# Antibody Fv variants against a Cyanophyceae HMA domain-containing protein

Target sequence: MTLKLSVPSIGCASCIETITKAIQSVDTSAIVTGDPASKSLDIDSQLSEVKIRELIAIAGHKAA

Starting Fv, numbered sequentially along each chain: VH: EVQLVQSGAEVKKPGASVKVSCKASGYTFTESIIHWVRQAPGQGLEWIGYIFPNISFTTYRRKFQGRVTMTADTSTSTVYMELSSLRSEDTAVYYCARLDFLGGIIVGFLYWGQGTLVTVSS VL: DVQVTQSPSSLSASVGDRVTITCRSSQSIDDGYVVSSLSWYLHKPGKAPQLLIYEVSNRASGVPDRFSGSGSGTDFTLTISSLQPEDFATYYCQQIHGATSTFGQGTKVEIK

Binding was never measured, and every structure and outcome here is a computed prediction.

## CDR-H1, CDR-H2 and neighbouring loops

The first candidate combined VH E31->F in CDR-H1 with VH F57->M in CDR-H2, and it scored level with the starting design. VH E31 had rested against target V26 and formed a salt bridge with target K51, whereas phenylalanine kept only the V26 contact. At VH 57, methionine lay against target I58, while the original ring had met target T18. The swaps may have been individually neutral or may have cancelled, and the start remained the current lead.

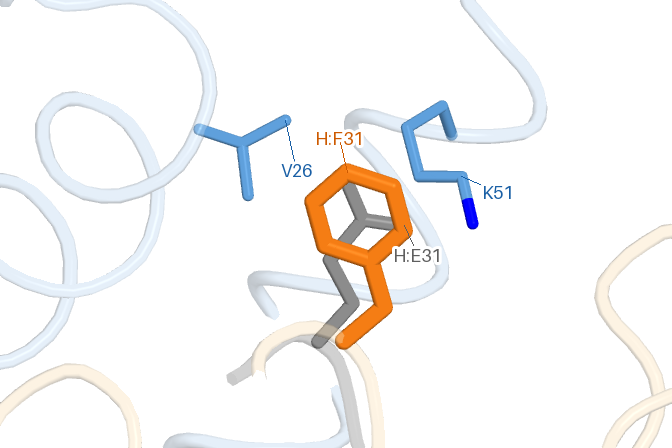
VH E31->F is shown beside target V26 and K51, with the old side chain gray, the new one orange and target residues blue. Only one of the repeated predictions is pictured each time, with dashes for its possible hydrogen bonds; some don't hold up in repeat predictions, and the text doesn't count them.

Pairing VH F57->Q with VL Y33->M in CDR-L1 left predicted affinity about the same. The polar glutamine only grazed target T18, I58 and A59, and VH Y50 lost its hydrogen bond to the target I58 backbone. VL M33 kept tyrosine's contact with target P8 and added packing and a backbone hydrogen bond to target S9, which may have offset those losses.

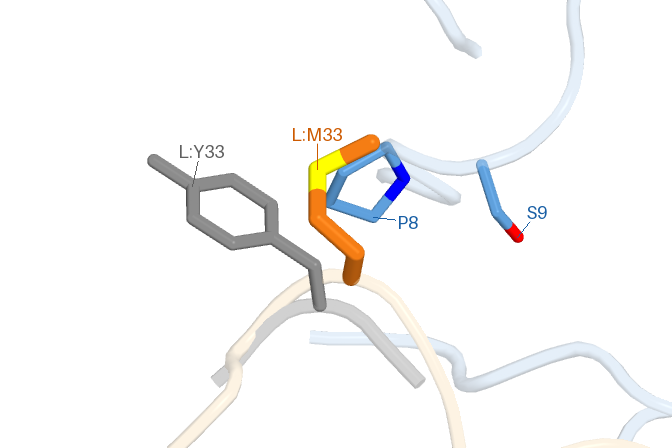
VL Y33->M is shown with target P8 and S9.

VH Y50->I in CDR-H2, together with VH G103->D in CDR-H3, also tied with the current lead in silico. Isoleucine has no hydroxyl to bond with the target I58 backbone, and it made no consistent contact. VH 103 stayed peripheral: glycine had brushed target V50 and E54, and aspartate brushed only V50.

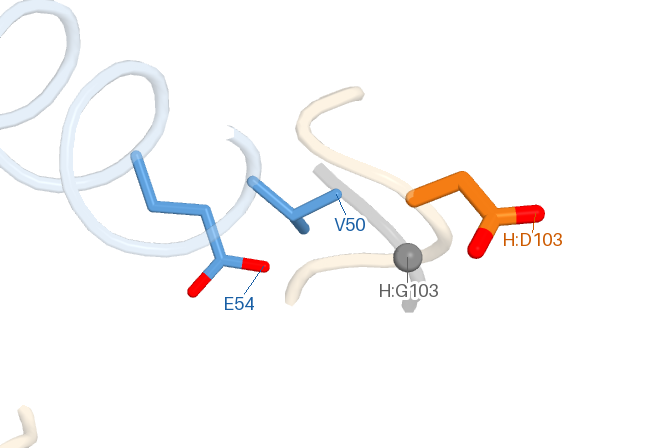
VH G103->D is shown near target V50 and E54.

## The loops around target I58 and G60

A candidate carrying VH F52->T and VL V34->A scored below the current lead. VH F52 had covered target A22 and I58, a nonpolar helical surface suited to an aromatic ring, while VL V34 had only skimmed target S9, G60 and K62. The variant could not be placed reliably on the target. Losing the ring seemed the likelier cause, though neither swap was tried alone.

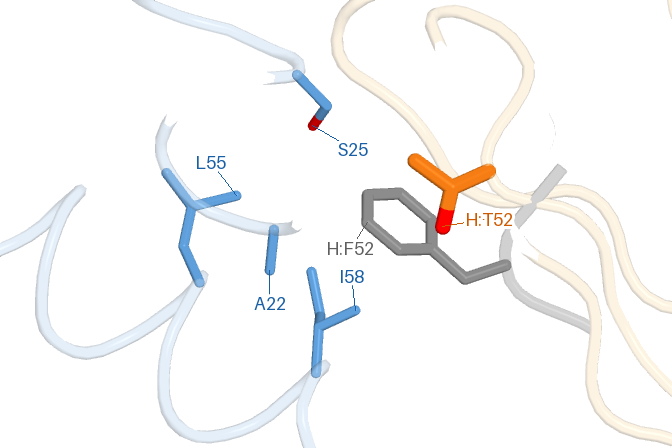
VH F52->T is shown with target A22, S25, L55 and I58.

VH F57->E with VL V35->T brought a predicted loss. The original residues had lain against target T18 and G60, respectively, and the variant's binding mode was uncertain. Both swaps put polar groups where nonpolar ones had made contact, and such groups can be costly to bury. Which mattered more was unresolved.

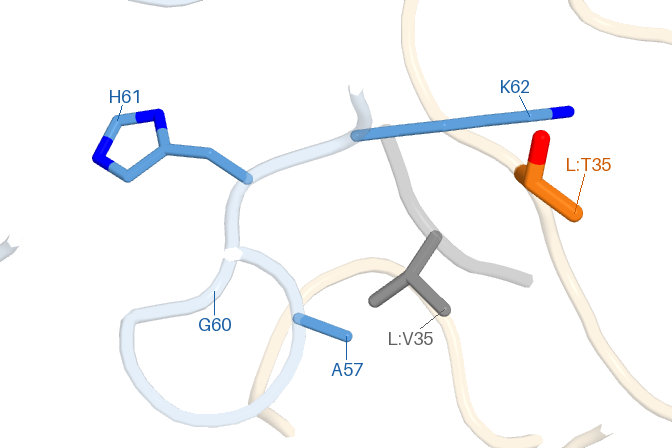
VL V35->T is shown with target A57, G60, H61 and K62, with the variant laid onto the earlier design's pose.

With VH F101->N in CDR-H3 and VL V35->W, the Fv underperformed in silico. VH F101 had spanned target E54, A57 and I58, and VL V35 had sat against target G60. No dependable complex emerged. A small amide may have covered the helix poorly, or the bulky tryptophan may have crowded the target loop.

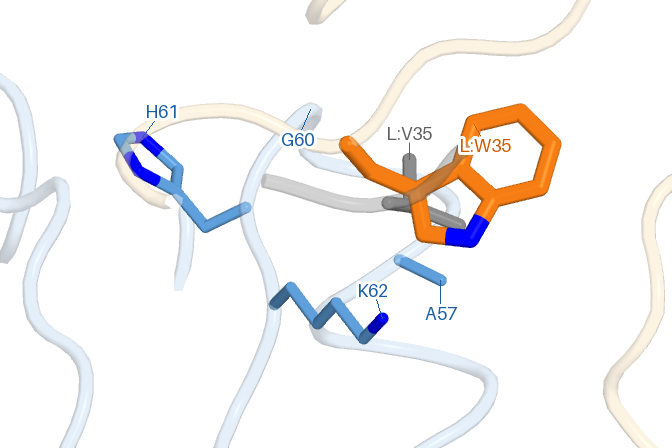
VL V35->W is shown with target A57, G60, H61 and K62.

For VH I33->T in CDR-H1 plus VH F101->K, predicted affinity was lower. Both original side chains had touched target I58, and the variant had no trustworthy placement. Polar or charged groups plausibly suited this hydrophobic spot less well, although the pairing left their separate effects unknown. The starting design was still the current lead.

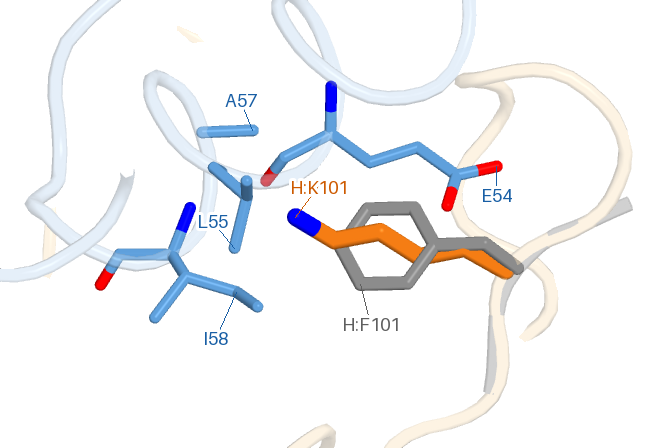
VH F101->K is shown with target E54, L55, A57 and I58, with the variant laid onto the earlier design's pose.

Two CDR-H2 swaps, VH Y50->L and VH F52->L, together scored below the current lead. They removed the hydroxyl that bonded to the target I58 backbone and the ring that covered target A22 and I58, leaving the binding geometry uncertain. Since an earlier candidate had tolerated isoleucine at VH 50, suspicion fell on VH 52, where hydrophobicity without a broad ring may not have sufficed.

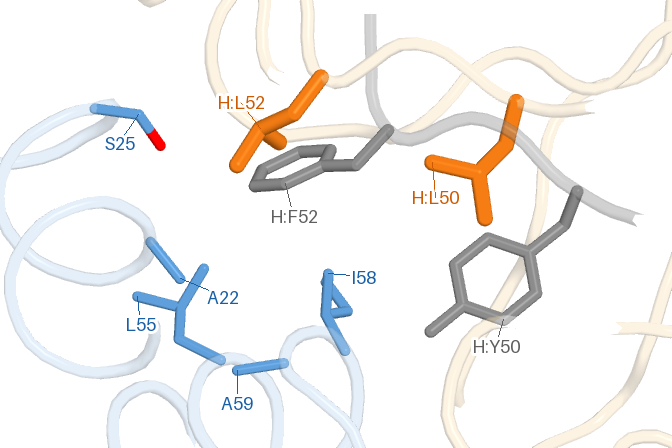
VH F52->L and VH Y50->L are shown with target A22, S25, L55, I58 and A59.

## CDR-L3 and the VH edges of the interface

VH F57->M combined with VL A99->R in CDR-L3 produced a large predicted gain and became the current lead. Methionine again moved the VH 57 contact from target T18 to I58. VL A99 had scarcely reached target G60, whereas the much longer arginine lay against target A59, with no salt bridge seen. The earlier tie involving VH M57 pointed toward arginine's reach as the cause, but that candidate had also changed VH 31, so the credit stayed with the pair.

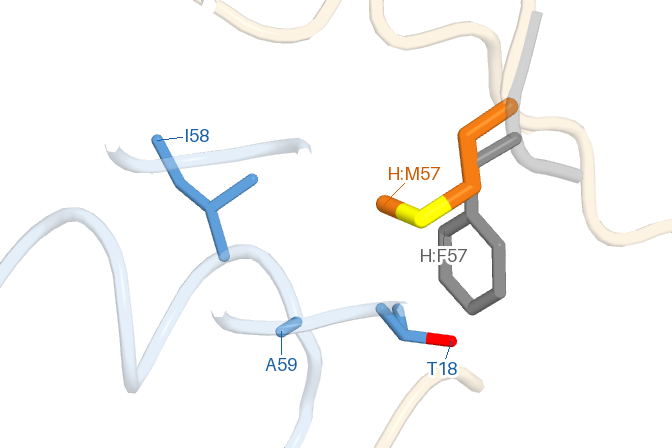
VH F57->M is shown with target T18, I58 and A59.

On this background, VH N54->D in CDR-H2 underperformed in silico. Asparagine had nestled against target S25 and hydrogen-bonded to its backbone, while aspartate hardly met it. The likely reason was that an amide can donate a hydrogen bond to a backbone carbonyl and a carboxylate cannot. VH E31 also lost its packing and salt bridge with target K51, although VL V35 gained contact with target A57.

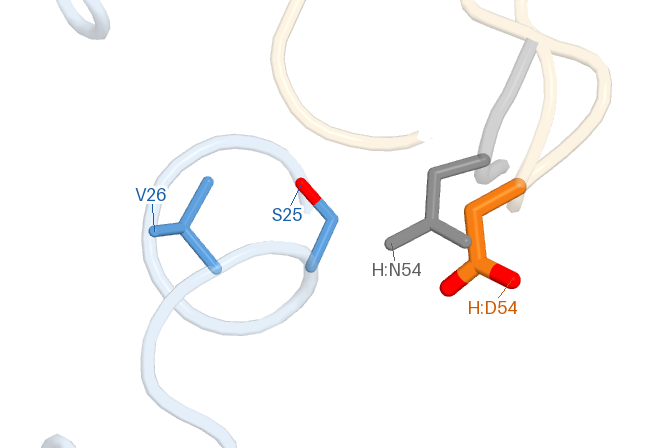
VH N54->D is shown with target S25 and V26.

The candidate with VH G103->E and VL G98->Y scored above the current lead, and both swaps were carried forward. At VH 103, glutamate merely brushed target V50 and E54, as glycine had. At VL 98, tyrosine turned a glancing approach to target G60 into packing against both G60 and H61. The contacts suggested that the ring filled space over this target loop, though a contribution from glutamate could not be excluded. VL V35 also picked up target A57.

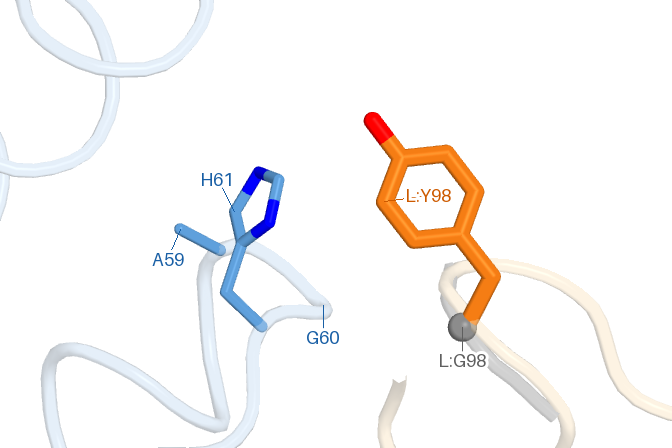
VL G98->Y is shown with target A59, G60 and H61.

## CDR-H3, CDR-H1 and the VL loops

Introducing VH F101->Y and VL Y33->R caused a large predicted loss. VH Y101 still met target E54 and I58 but no longer A57, and VL Y98 lost target H61. VL R33 preserved both the packing against target P8 and the backbone hydrogen bond to target S9. The added hydroxyl or the new charge may have fitted poorly, but these modest contact changes did not explain the size of the drop.

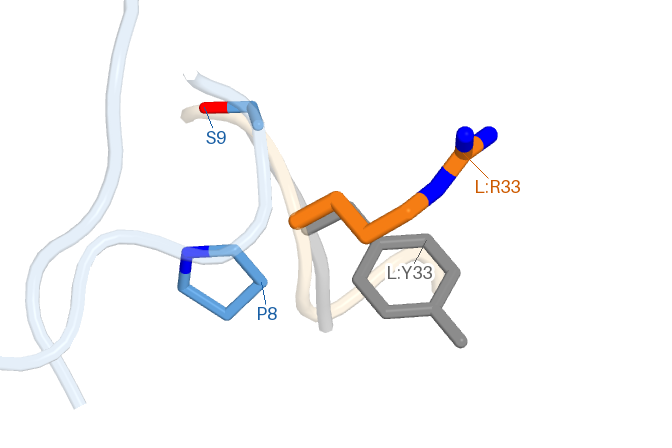
VL Y33->R is shown with target P8 and S9.

VH I33->A alone outperformed the current lead in silico and replaced it. Alanine gave up nearly all of isoleucine's contact with target I58, while VH F52 gained contact with target L55. The smaller side chain may have let that ring settle more fully against the helix, making room more valuable here than direct contact.

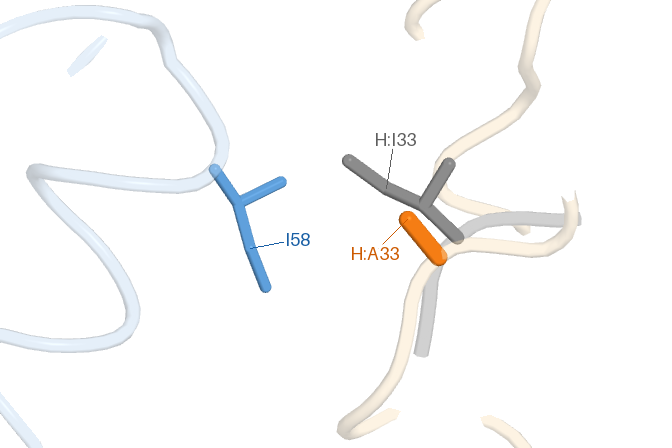
VH I33->A is shown with target I58.

When VH G104->N was paired with VL R99->Y, predicted affinity was far lower. The VH G104 backbone had hydrogen-bonded to target E54, and VL R99 had lain along target A59. The variant's position on the target was too uncertain to read new contacts. The CDR-H3 turn may have needed glycine's conformational freedom, or a rigid ring may not have fitted where flexible arginine had.

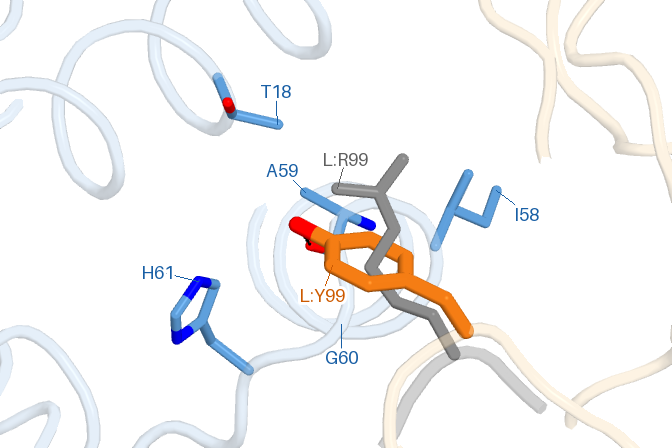
VL R99->Y is shown with target T18, I58, A59, G60 and H61.

## Polar side chains of CDR-H2 and CDR-L1

VH N54->D together with VL Y33->V scored far below the current lead. Aspartate abandoned target S25 for a salt bridge with target K51. VL V33 lost target P8 and S9 and instead bonded through its backbone to target H61, while VH M57 came away from target I58. Such scattered changes suggested a shifted Fv whose new bonds did not repay the lost ones. VH N54->D had already been unfavorable alone, but valine's share was unknown.

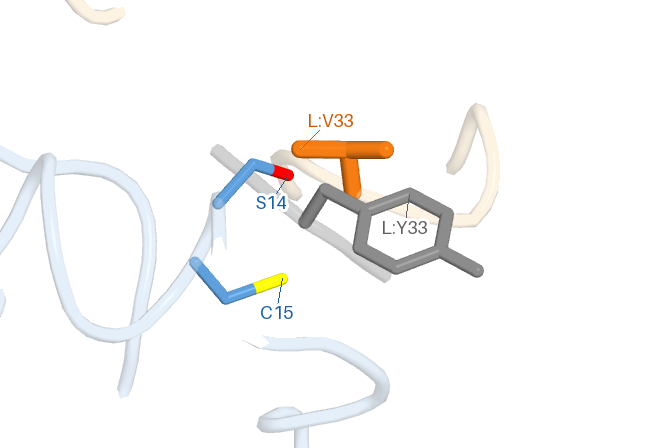
VL Y33->V is shown with target S14 and C15, with the old binder laid onto the new pose.

VH Y50->M made no appreciable difference to predicted affinity and was not kept. Methionine lost the hydrogen bond to the target I58 backbone and only grazed that residue. Meanwhile, VH I55 gained contact with target A22, and VL R99 gained a hydrogen bond to the target A59 backbone. Tyrosine's bond thus appeared either minor or replaceable.

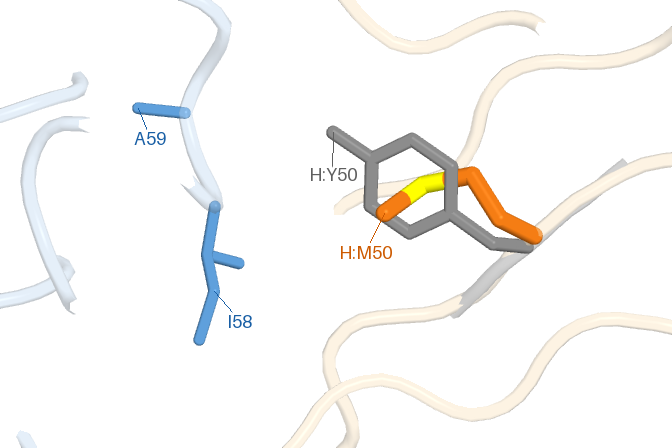
VH Y50->M is shown with target I58 and A59.

## The whole interface

The best design carried VH I33->A, F57->M and G103->E with VL G98->Y and A99->R. It scored far above the start, and its interface was predicted with confidence.

Its sequence: VH: EVQLVQSGAEVKKPGASVKVSCKASGYTFTESAIHWVRQAPGQGLEWIGYIFPNISMTTYRRKFQGRVTMTADTSTSTVYMELSSLRSEDTAVYYCARLDFLEGIIVGFLYWGQGTLVTVSS VL: DVQVTQSPSSLSASVGDRVTITCRSSQSIDDGYVVSSLSWYLHKPGKAPQLLIYEVSNRASGVPDRFSGSGSGTDFTLTISSLQPEDFATYYCQQIHYRTSTFGQGTKVEIK

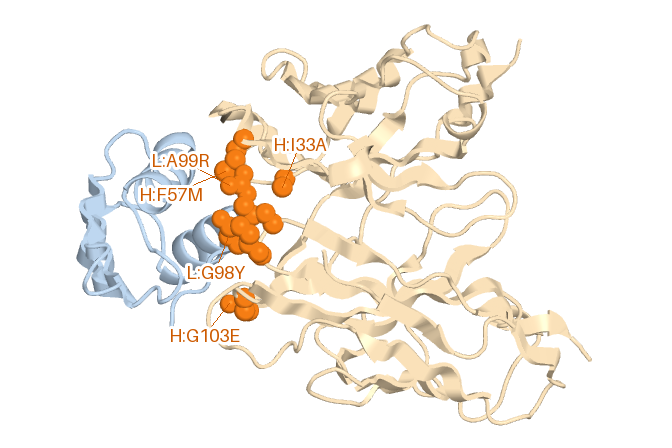
The whole final complex is shown with the target pale blue, the binder pale orange and side chains that differ from the start as orange spheres.

The predictions favored nonpolar cover around target I58. VH F52 spanned target A22, L55 and I58, VH F101 covered target E54, A57 and I58, and VH M57 met target I58 and A59. Beside them, alanine was preferred to isoleucine at VH 33. Along target A59 to H61, the favored designs had large CDR-L3 side chains, VL Y98 and R99, alongside a compact VL V35.

Around this core, the predictions favored a neutral hydrogen-bond donor at VH 54 for the target S25 backbone. The best design also retained VH G104 against target E54, VL Y33 against target P8 and S9, and VH I55 against target K21. VH 50 tolerated methionine, and the salt bridge from VH E31 to target K51 appeared dispensable in one paired candidate.

The clearest swap to avoid was aspartate at VH 54. On the weaker evidence of paired swaps, the predictions also argued against replacing the phenylalanines at VH 52 and 101, putting a polar or bulky residue at VL 35, or changing VH G104 and VL R99 together.